User: The target is a DUF538 family protein, with this sequence: MSSQETKTDQREGAEIYNGGGTICKQKANEILSTMNLPKGLLPLDNMTEIGYNKSTGYVWIKIKNKITHKFKAIGQNVSYDSEVTAFVENRRMRKLSGVKSRELFLWVTIADIAINDQDPTKITFATSTGLSRTFPVTAFEEE

The starting minibinder is: SIRKRLTKRLAEFFKKNEDMFSQYVDPDEFEDVGDEMAQLLLGKKNGTLSGAEQALYDFYKLALGDLFDDIYDEFEDFIREQ

In silico complex, binder last:
Amino acid sequence: MSSQETKTDQREGAEIYNGGGTICKQKANEILSTMNLPKGLLPLDNMTEIGYNKSTGYVWIKIKNKITHKFKAIGQNVSYDSEVTAFVENRRMRKLSGVKSRELFLWVTIADIAINDQDPTKITFATSTGLSRTFPVTAFEEE
Amino acid sequence: SIRKRLTKRLAEFFKKNEDMFSQYVDPDEFEDVGDEMAQLLLGKKNGTLSGAEQALYDFYKLALGDLFDDIYDEFEDFIREQ
């Protein structure tokens, strides 16, 4: 078993911001922008902490309460747990934890979000079930 | 009906194990999910699932993982008791 996959391993050396929701939101937007991802992917206004390991791309976000957000342009309800983690890289979030999409009566984990390199107007969400859905990137810009 | 009794049995099973199932299903929808699962499990047993119902069955099986196995065990216990 690799100890490299524990929370403690991924958080060593990370920048940590917990001085208020405005600071956490600004940092989240900075990370998304630097990685060429739309800011609307994280519609989290009540963040209490964000950590970012620049060397590995590991991000964790704590919010006060679990929330559900409806992306109106695509008719999808997405929930964000009180802690969300991912590895963020250019145009991609991998190994997402704490983010689920509503499918019928079930909340299904979104495990990967990636912008298509061949067509950067498209963004693809892959669930833990192996299903994927592709949407216009503009659905996740400011509403 | 057998479907109604199975629906109640599954909804109660979800409620008894709410800590696990509430990660996937809002608790106020346990009965709705139980009804849909009852239809799918009975149809699977009887060989009467439509293509669309088979796809939905497969979706639930993948999405719930090990919890689906627990549901199936509860279903088999229910059938044995009939």

Every structure and outcome discussed here comes from computation, and none from measurement.

The first mutant changes the binder's E to N at position 29. This loop glutamate forms a salt bridge with the target's R102 and lies against its F105. What happens?

Advisor: Predicted affinity falls, and the starting design remains the incumbent. The mutant cannot be placed reliably on the target, so its contacts are unknown. Asparagine is shorter and uncharged, which makes loss of the salt bridge a likely cause.

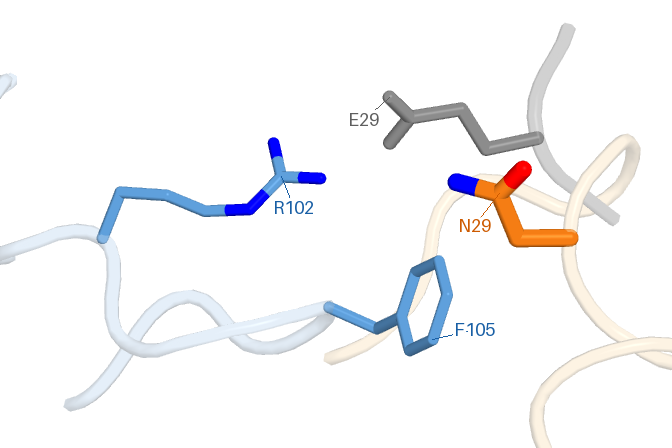
E to N at position 29, with the old side chain in gray, the new one in orange, and target residues R102 and F105 in blue. Each close-up shows one of several predicted models, with close polar atoms joined by dashes; a bond that most other predictions lack is treated as absent in the text.

User: What about L to W at position 64? That leucine, in the binder's fourth helix, touches the target's L106.

Advisor: This mutant is predicted to bind worse and is set aside. No dependable bound arrangement emerges. Tryptophan is also hydrophobic, but its double ring may be too bulky for the space leucine occupies.

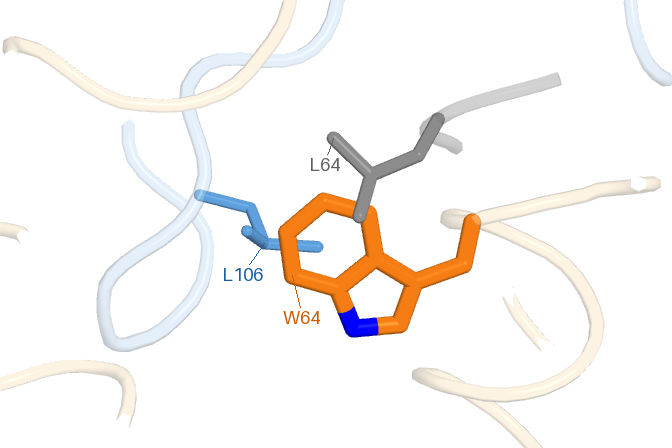
L to W at position 64, beside target residue L106.

User: In the binder's third helix, V33 rests against the target's F105. What does V to F at position 33 do?

Advisor: Predicted affinity rises sharply, and this mutant becomes the incumbent. The phenylalanine reaches both F105 and L106 on the target. Elsewhere, binder L62 picks up target L131, while binder F59 loses target V108. The larger ring probably fills hydrophobic space that valine leaves open, joining the target's loop residue and its strand neighbor in one buried patch.

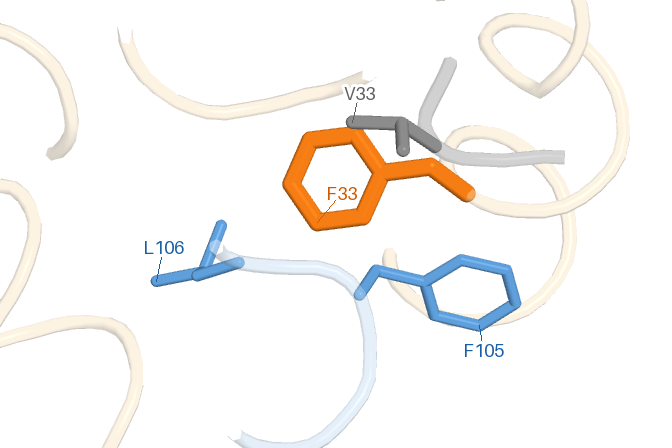
V to F at position 33, with target residues F105 and L106.

User: How does Y to A at position 60 fare? This tyrosine in the fourth helix contacts the target's L104 and L106.

Advisor: It is predicted to weaken binding greatly, so the tyrosine stays. The modelling gives no trustworthy placement. Alanine's lone methyl group presumably cannot cover the two leucines as an aromatic ring does.

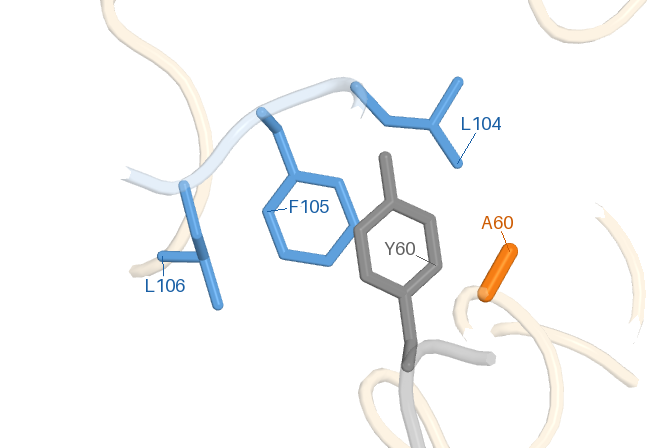
Y to A at position 60, near target residues L104, F105 and L106.

User: Suppose F to V at position 33 comes with K to R at position 44, both in the third helix. The phenylalanine touches target F105 and L106, and the lysine has no consistent partner on the target.

Advisor: The pair is predicted to bind much worse, and neither substitution is kept. The complex is too uncertain to read contacts from. Losing the ring is a plausible cause, given the earlier result at position 33, but the arginine may also contribute.

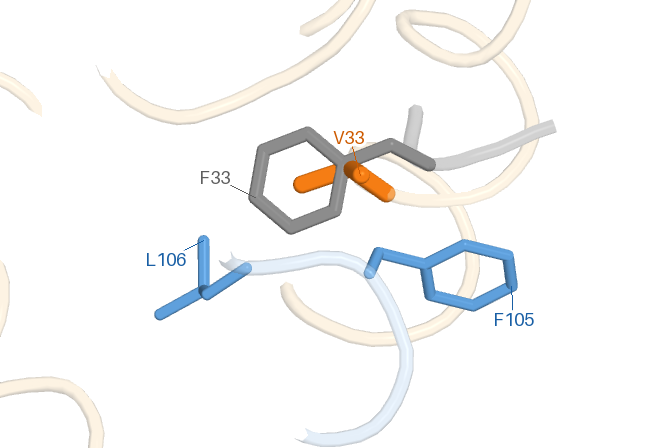
F to V at position 33, with target residues F105 and L106.

User: And Y to I at position 60, where the tyrosine lies against target L104 and L106?

Advisor: Predicted affinity falls steeply, leaving the incumbent in place. Isoleucine retains only L106. Binder F59 also loses target L104 and L106, and binder L64 loses L106, although binder L62 gains target T129. Hydrophobicity alone seems insufficient here, and the flat ring may help seat its neighbors.

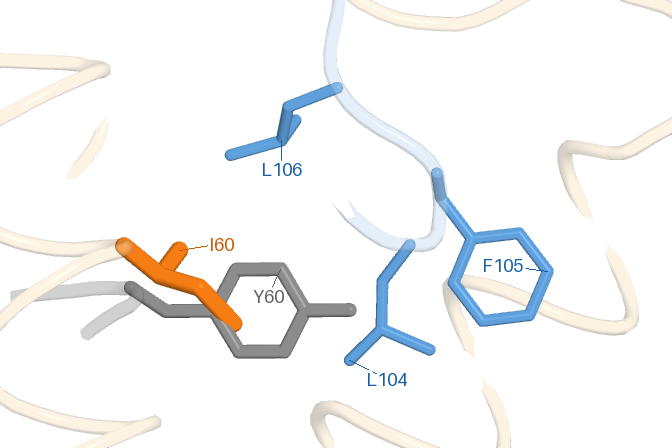
Y to I at position 60, near target residues L104, F105 and L106.

User: The binder's A63, in the fourth helix, only grazes the target's L106 and L131. What follows from A to V at position 63?

Advisor: The substitution is predicted to strengthen binding, and it joins F33 in the incumbent. Valine meets target L106 and V108, and binder L62 gains contact with target T129. Two extra methyl groups likely close a small gap over the target's hydrophobic strand.

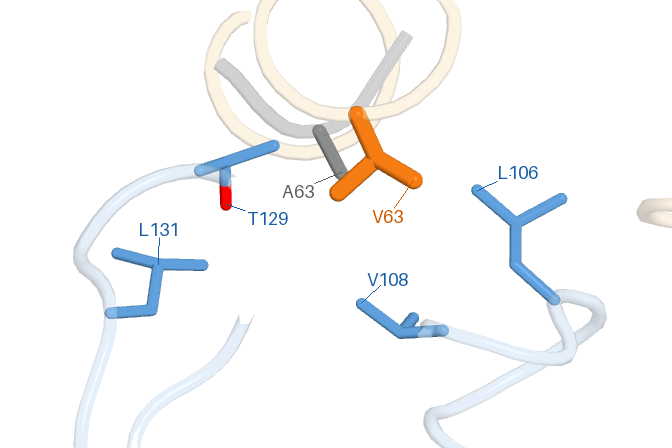
A to V at position 63, among target residues L106, V108, T129 and L131.

User: What about F to D at position 59? From the same helix, this ring contacts the target's E103, L104, L106 and L131.

Advisor: That mutant is predicted to bind far worse and is dropped. Its position on the target is unresolved. Aspartate removes a broad nonpolar surface and would probably put a negative charge among leucines and near the target's acidic E103.

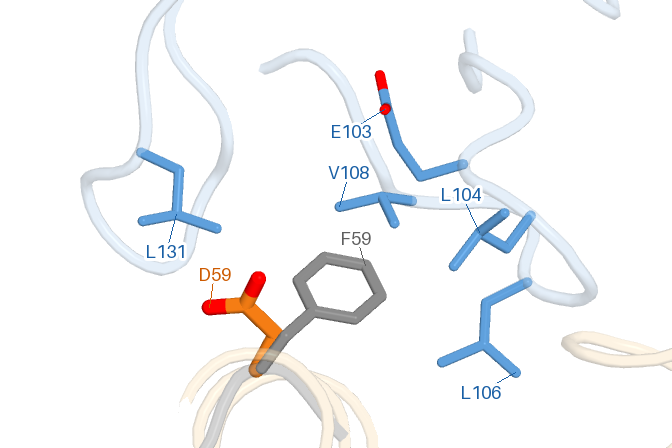
F to D at position 59, with target residues E103, L104, L106, V108 and L131.

User: Take Y to W at position 24 together with L to A at position 56. The tyrosine, in the second helix, shares a backbone-to-backbone hydrogen bond with target W107. The leucine, in the fourth, touches target L104.

Advisor: Predicted affinity rises, and both substitutions enter the incumbent. Tryptophan keeps the backbone bond and adds contact with target L106 and V108, while alanine only brushes L104. Binder Y60 gains a hydrogen bond to the backbone of target F105, and binder L62 loses target T129. The larger ring may add useful packing, or the smaller alanine may let the helix settle differently. This mutant cannot separate the two effects.

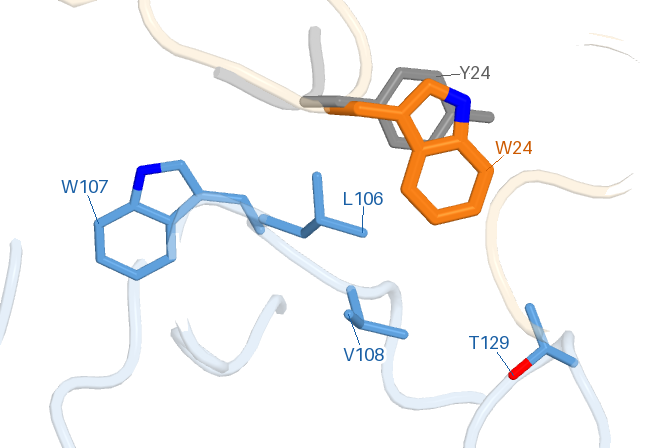
Y to W at position 24, with target residues L106, W107, V108 and T129.

User: Binder Y60 now has that hydrogen bond as well as its contacts with target L104 and L106. What does Y to R at position 60 do?

Advisor: It is predicted to weaken binding severely, so the incumbent holds. Arginine still touches both leucines and bonds to the backbone of target L104 instead. However, binder W24 and F59 both lose target L106, and binder Q23 loses a backbone hydrogen bond with target K100. A flexible, charged side chain seems to support the surrounding interface poorly.

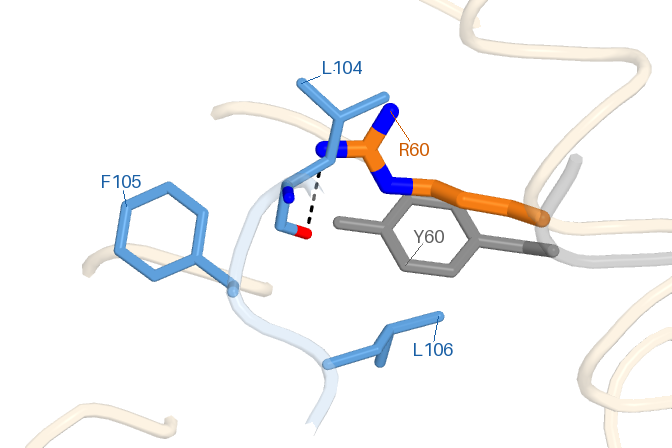
Y to R at position 60, near target residues L104, F105 and L106.

User: How about F to I at position 33 plus L to V at position 64? Both existing residues touch target L106, and the phenylalanine also touches target F105.

Advisor: Predicted affinity falls a long way, and the pair is discarded. Isoleucine holds only F105, and valine hardly reaches L106. Both side chains are smaller, so poorer coverage of L106 is a reasonable explanation, though the share of each is unknown.

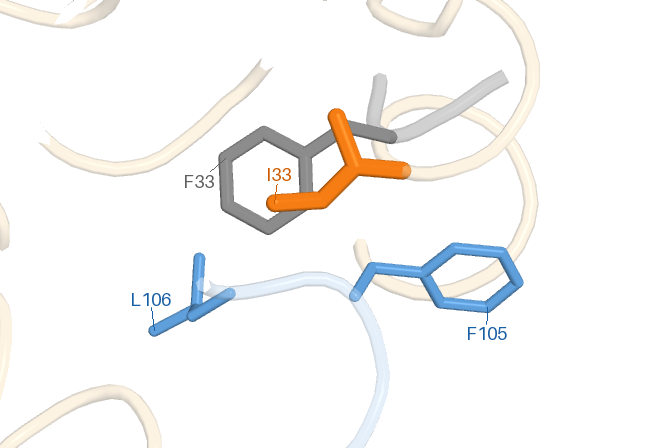
F to I at position 33, with target residues F105 and L106.

User: In the fourth helix, binder L62 leans on target L131. What happens with L to I at position 62?

Advisor: Predicted affinity is about level, and the incumbent keeps its leucine. Isoleucine makes no lasting contact with the target, which suggests that this position's contact with L131 contributes little.

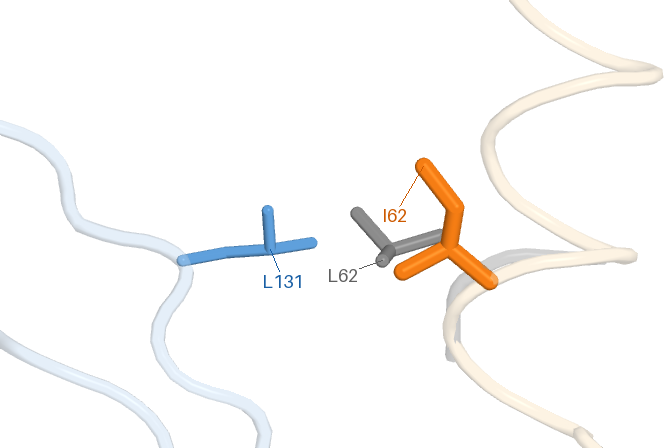
L to I at position 62, beside target residue L131.

User: And D to E at position 32, where the third helix's aspartate sits against target F105?

Advisor: The mutant is predicted to bind about as well as the incumbent, which stays. Glutamate touches F105 too. It carries the same charge, and its extra length apparently adds nothing useful.

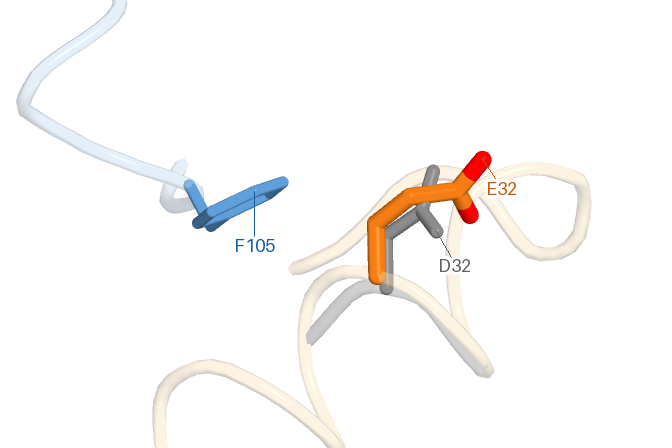
D to E at position 32, beside target residue F105.

User: Consider W to Y at position 24 with A to I at position 52. The tryptophan contacts target L106 and V108 and bonds through its backbone to target W107. The alanine, in the fourth helix, has no regular target contact.

Advisor: Predicted binding is essentially unchanged, so neither is adopted. Tyrosine keeps the backbone bond but gives up the side-chain contacts, binder F59 picks up target V108, and isoleucine finds no stable partner. Unless the substitutions offset each other, tryptophan's extra packing looks dispensable.

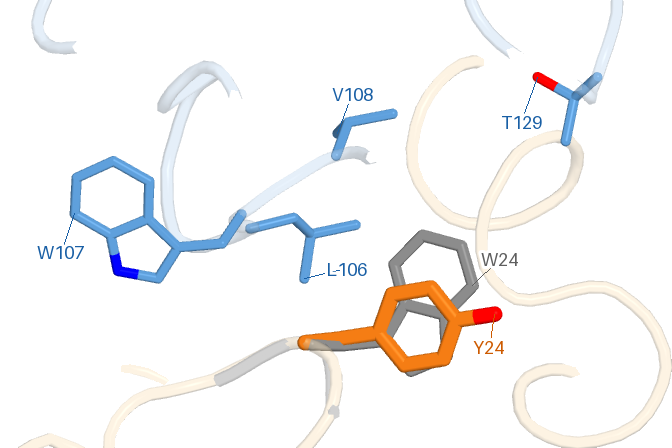
W to Y at position 24, with target residues L106, W107, V108 and T129.

User: What comes of L to E at position 64, replacing the leucine that touches target L106?

Advisor: Predicted affinity falls heavily, and the leucine is retained. Glutamate makes no persistent target contact, and binder V63 loses L106 as well. Burying a charge there is probably costly. Together with the tryptophan result, this points to a need for a medium-sized nonpolar side chain.

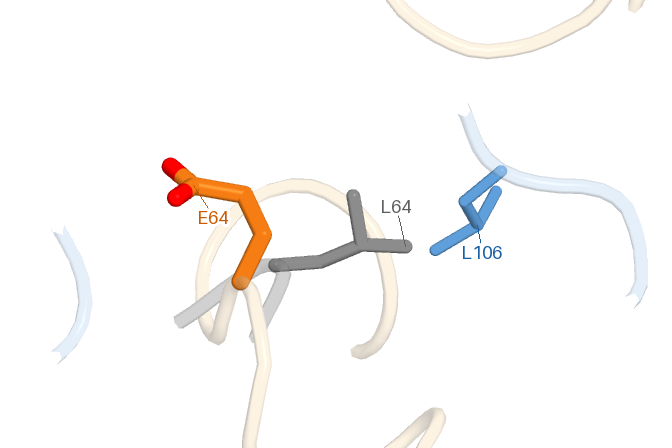
L to E at position 64, beside target residue L106.

User: What about W to F at position 24 alone? Again, the tryptophan lies on target L106 and V108 and has the backbone bond to target W107.

Advisor: Predicted affinity holds roughly steady, and the incumbent stands. Phenylalanine preserves the bond and loses the packing, while binder F59 again reaches target V108. All three aromatic residues seem acceptable here. That hints that L to A at position 56 contributes to the earlier paired gain, although no mutant tests it alone.

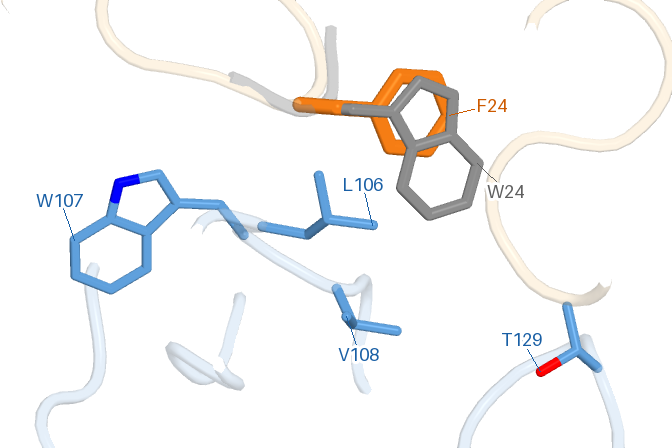
W to F at position 24, with target residues L106, W107, V108 and T129.

User: How does Y to F at position 60 compare? The tyrosine contacts target L104 and L106 and hydrogen-bonds to the backbone of target F105.

Advisor: It is predicted to bind worse, so tyrosine remains. Phenylalanine keeps both leucine contacts but lacks the hydroxyl group and loses the hydrogen bond. Alanine, isoleucine and arginine each cost more against their own incumbents, suggesting that the ring does much of the work and the hydroxyl adds to it.

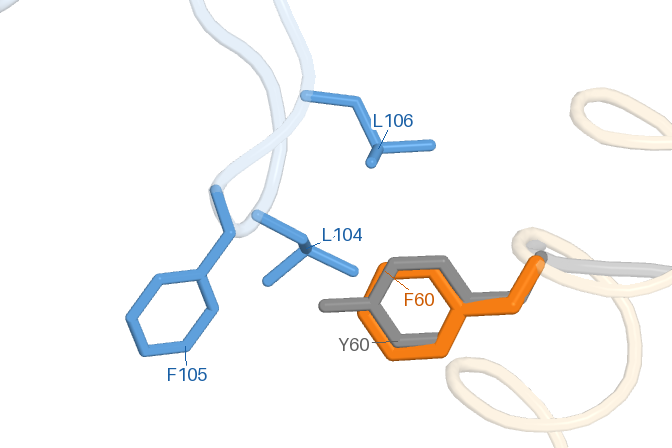
Y to F at position 60, near target residues L104, F105 and L106.

User: Which design ranks highest overall?

Advisor: It carries Y to W at position 24, V to F at position 33, L to A at position 56 and A to V at position 63. It is predicted to bind far better than the start, with a confidently modelled interface. Its sequence is: SIRKRLTKRLAEFFKKNEDMFSQWVDPDEFEDFGDEMAQLLLGKKNGTLSGAEQAAYDFYKLVLGDLFDDIYDEFEDFIREQ

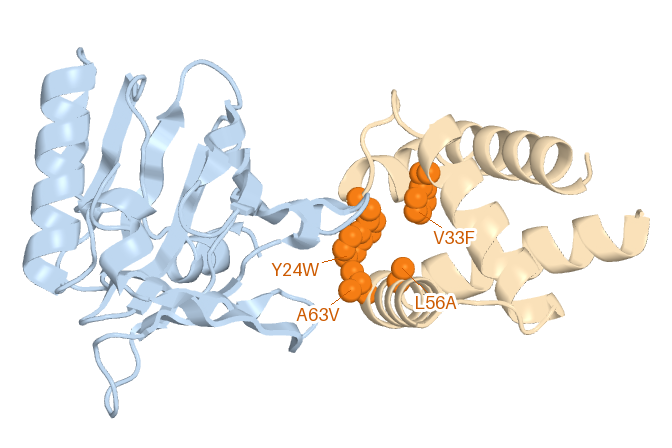
The whole final complex, with the target in pale blue, the binder in pale orange, and side chains that differ from the start as orange spheres.

User: What does this target want from a binder?

Advisor: The predictions favor close hydrophobic coverage of the target's loop residues L104 and F105 and the adjoining strand residue L106. On the binder, that means phenylalanine at 33 and 59, valine at 63, leucine at 64, and tyrosine at 60, which supplies both a ring and a hydrogen bond to the target's backbone.

Around that core, they favor glutamate at 29, paired with target R102. Position 24 keeps its backbone bond to target W107 with any of the aromatic residues tried, positions 32 and 62 tolerate the conservative substitutions tried, and alanine suffices at 56. The changes to avoid, as modelled, are shrinking the rings at 33 or 60, removing the hydroxyl at 60, crowding 64 with tryptophan, and putting a charge at 59, 60 or 64.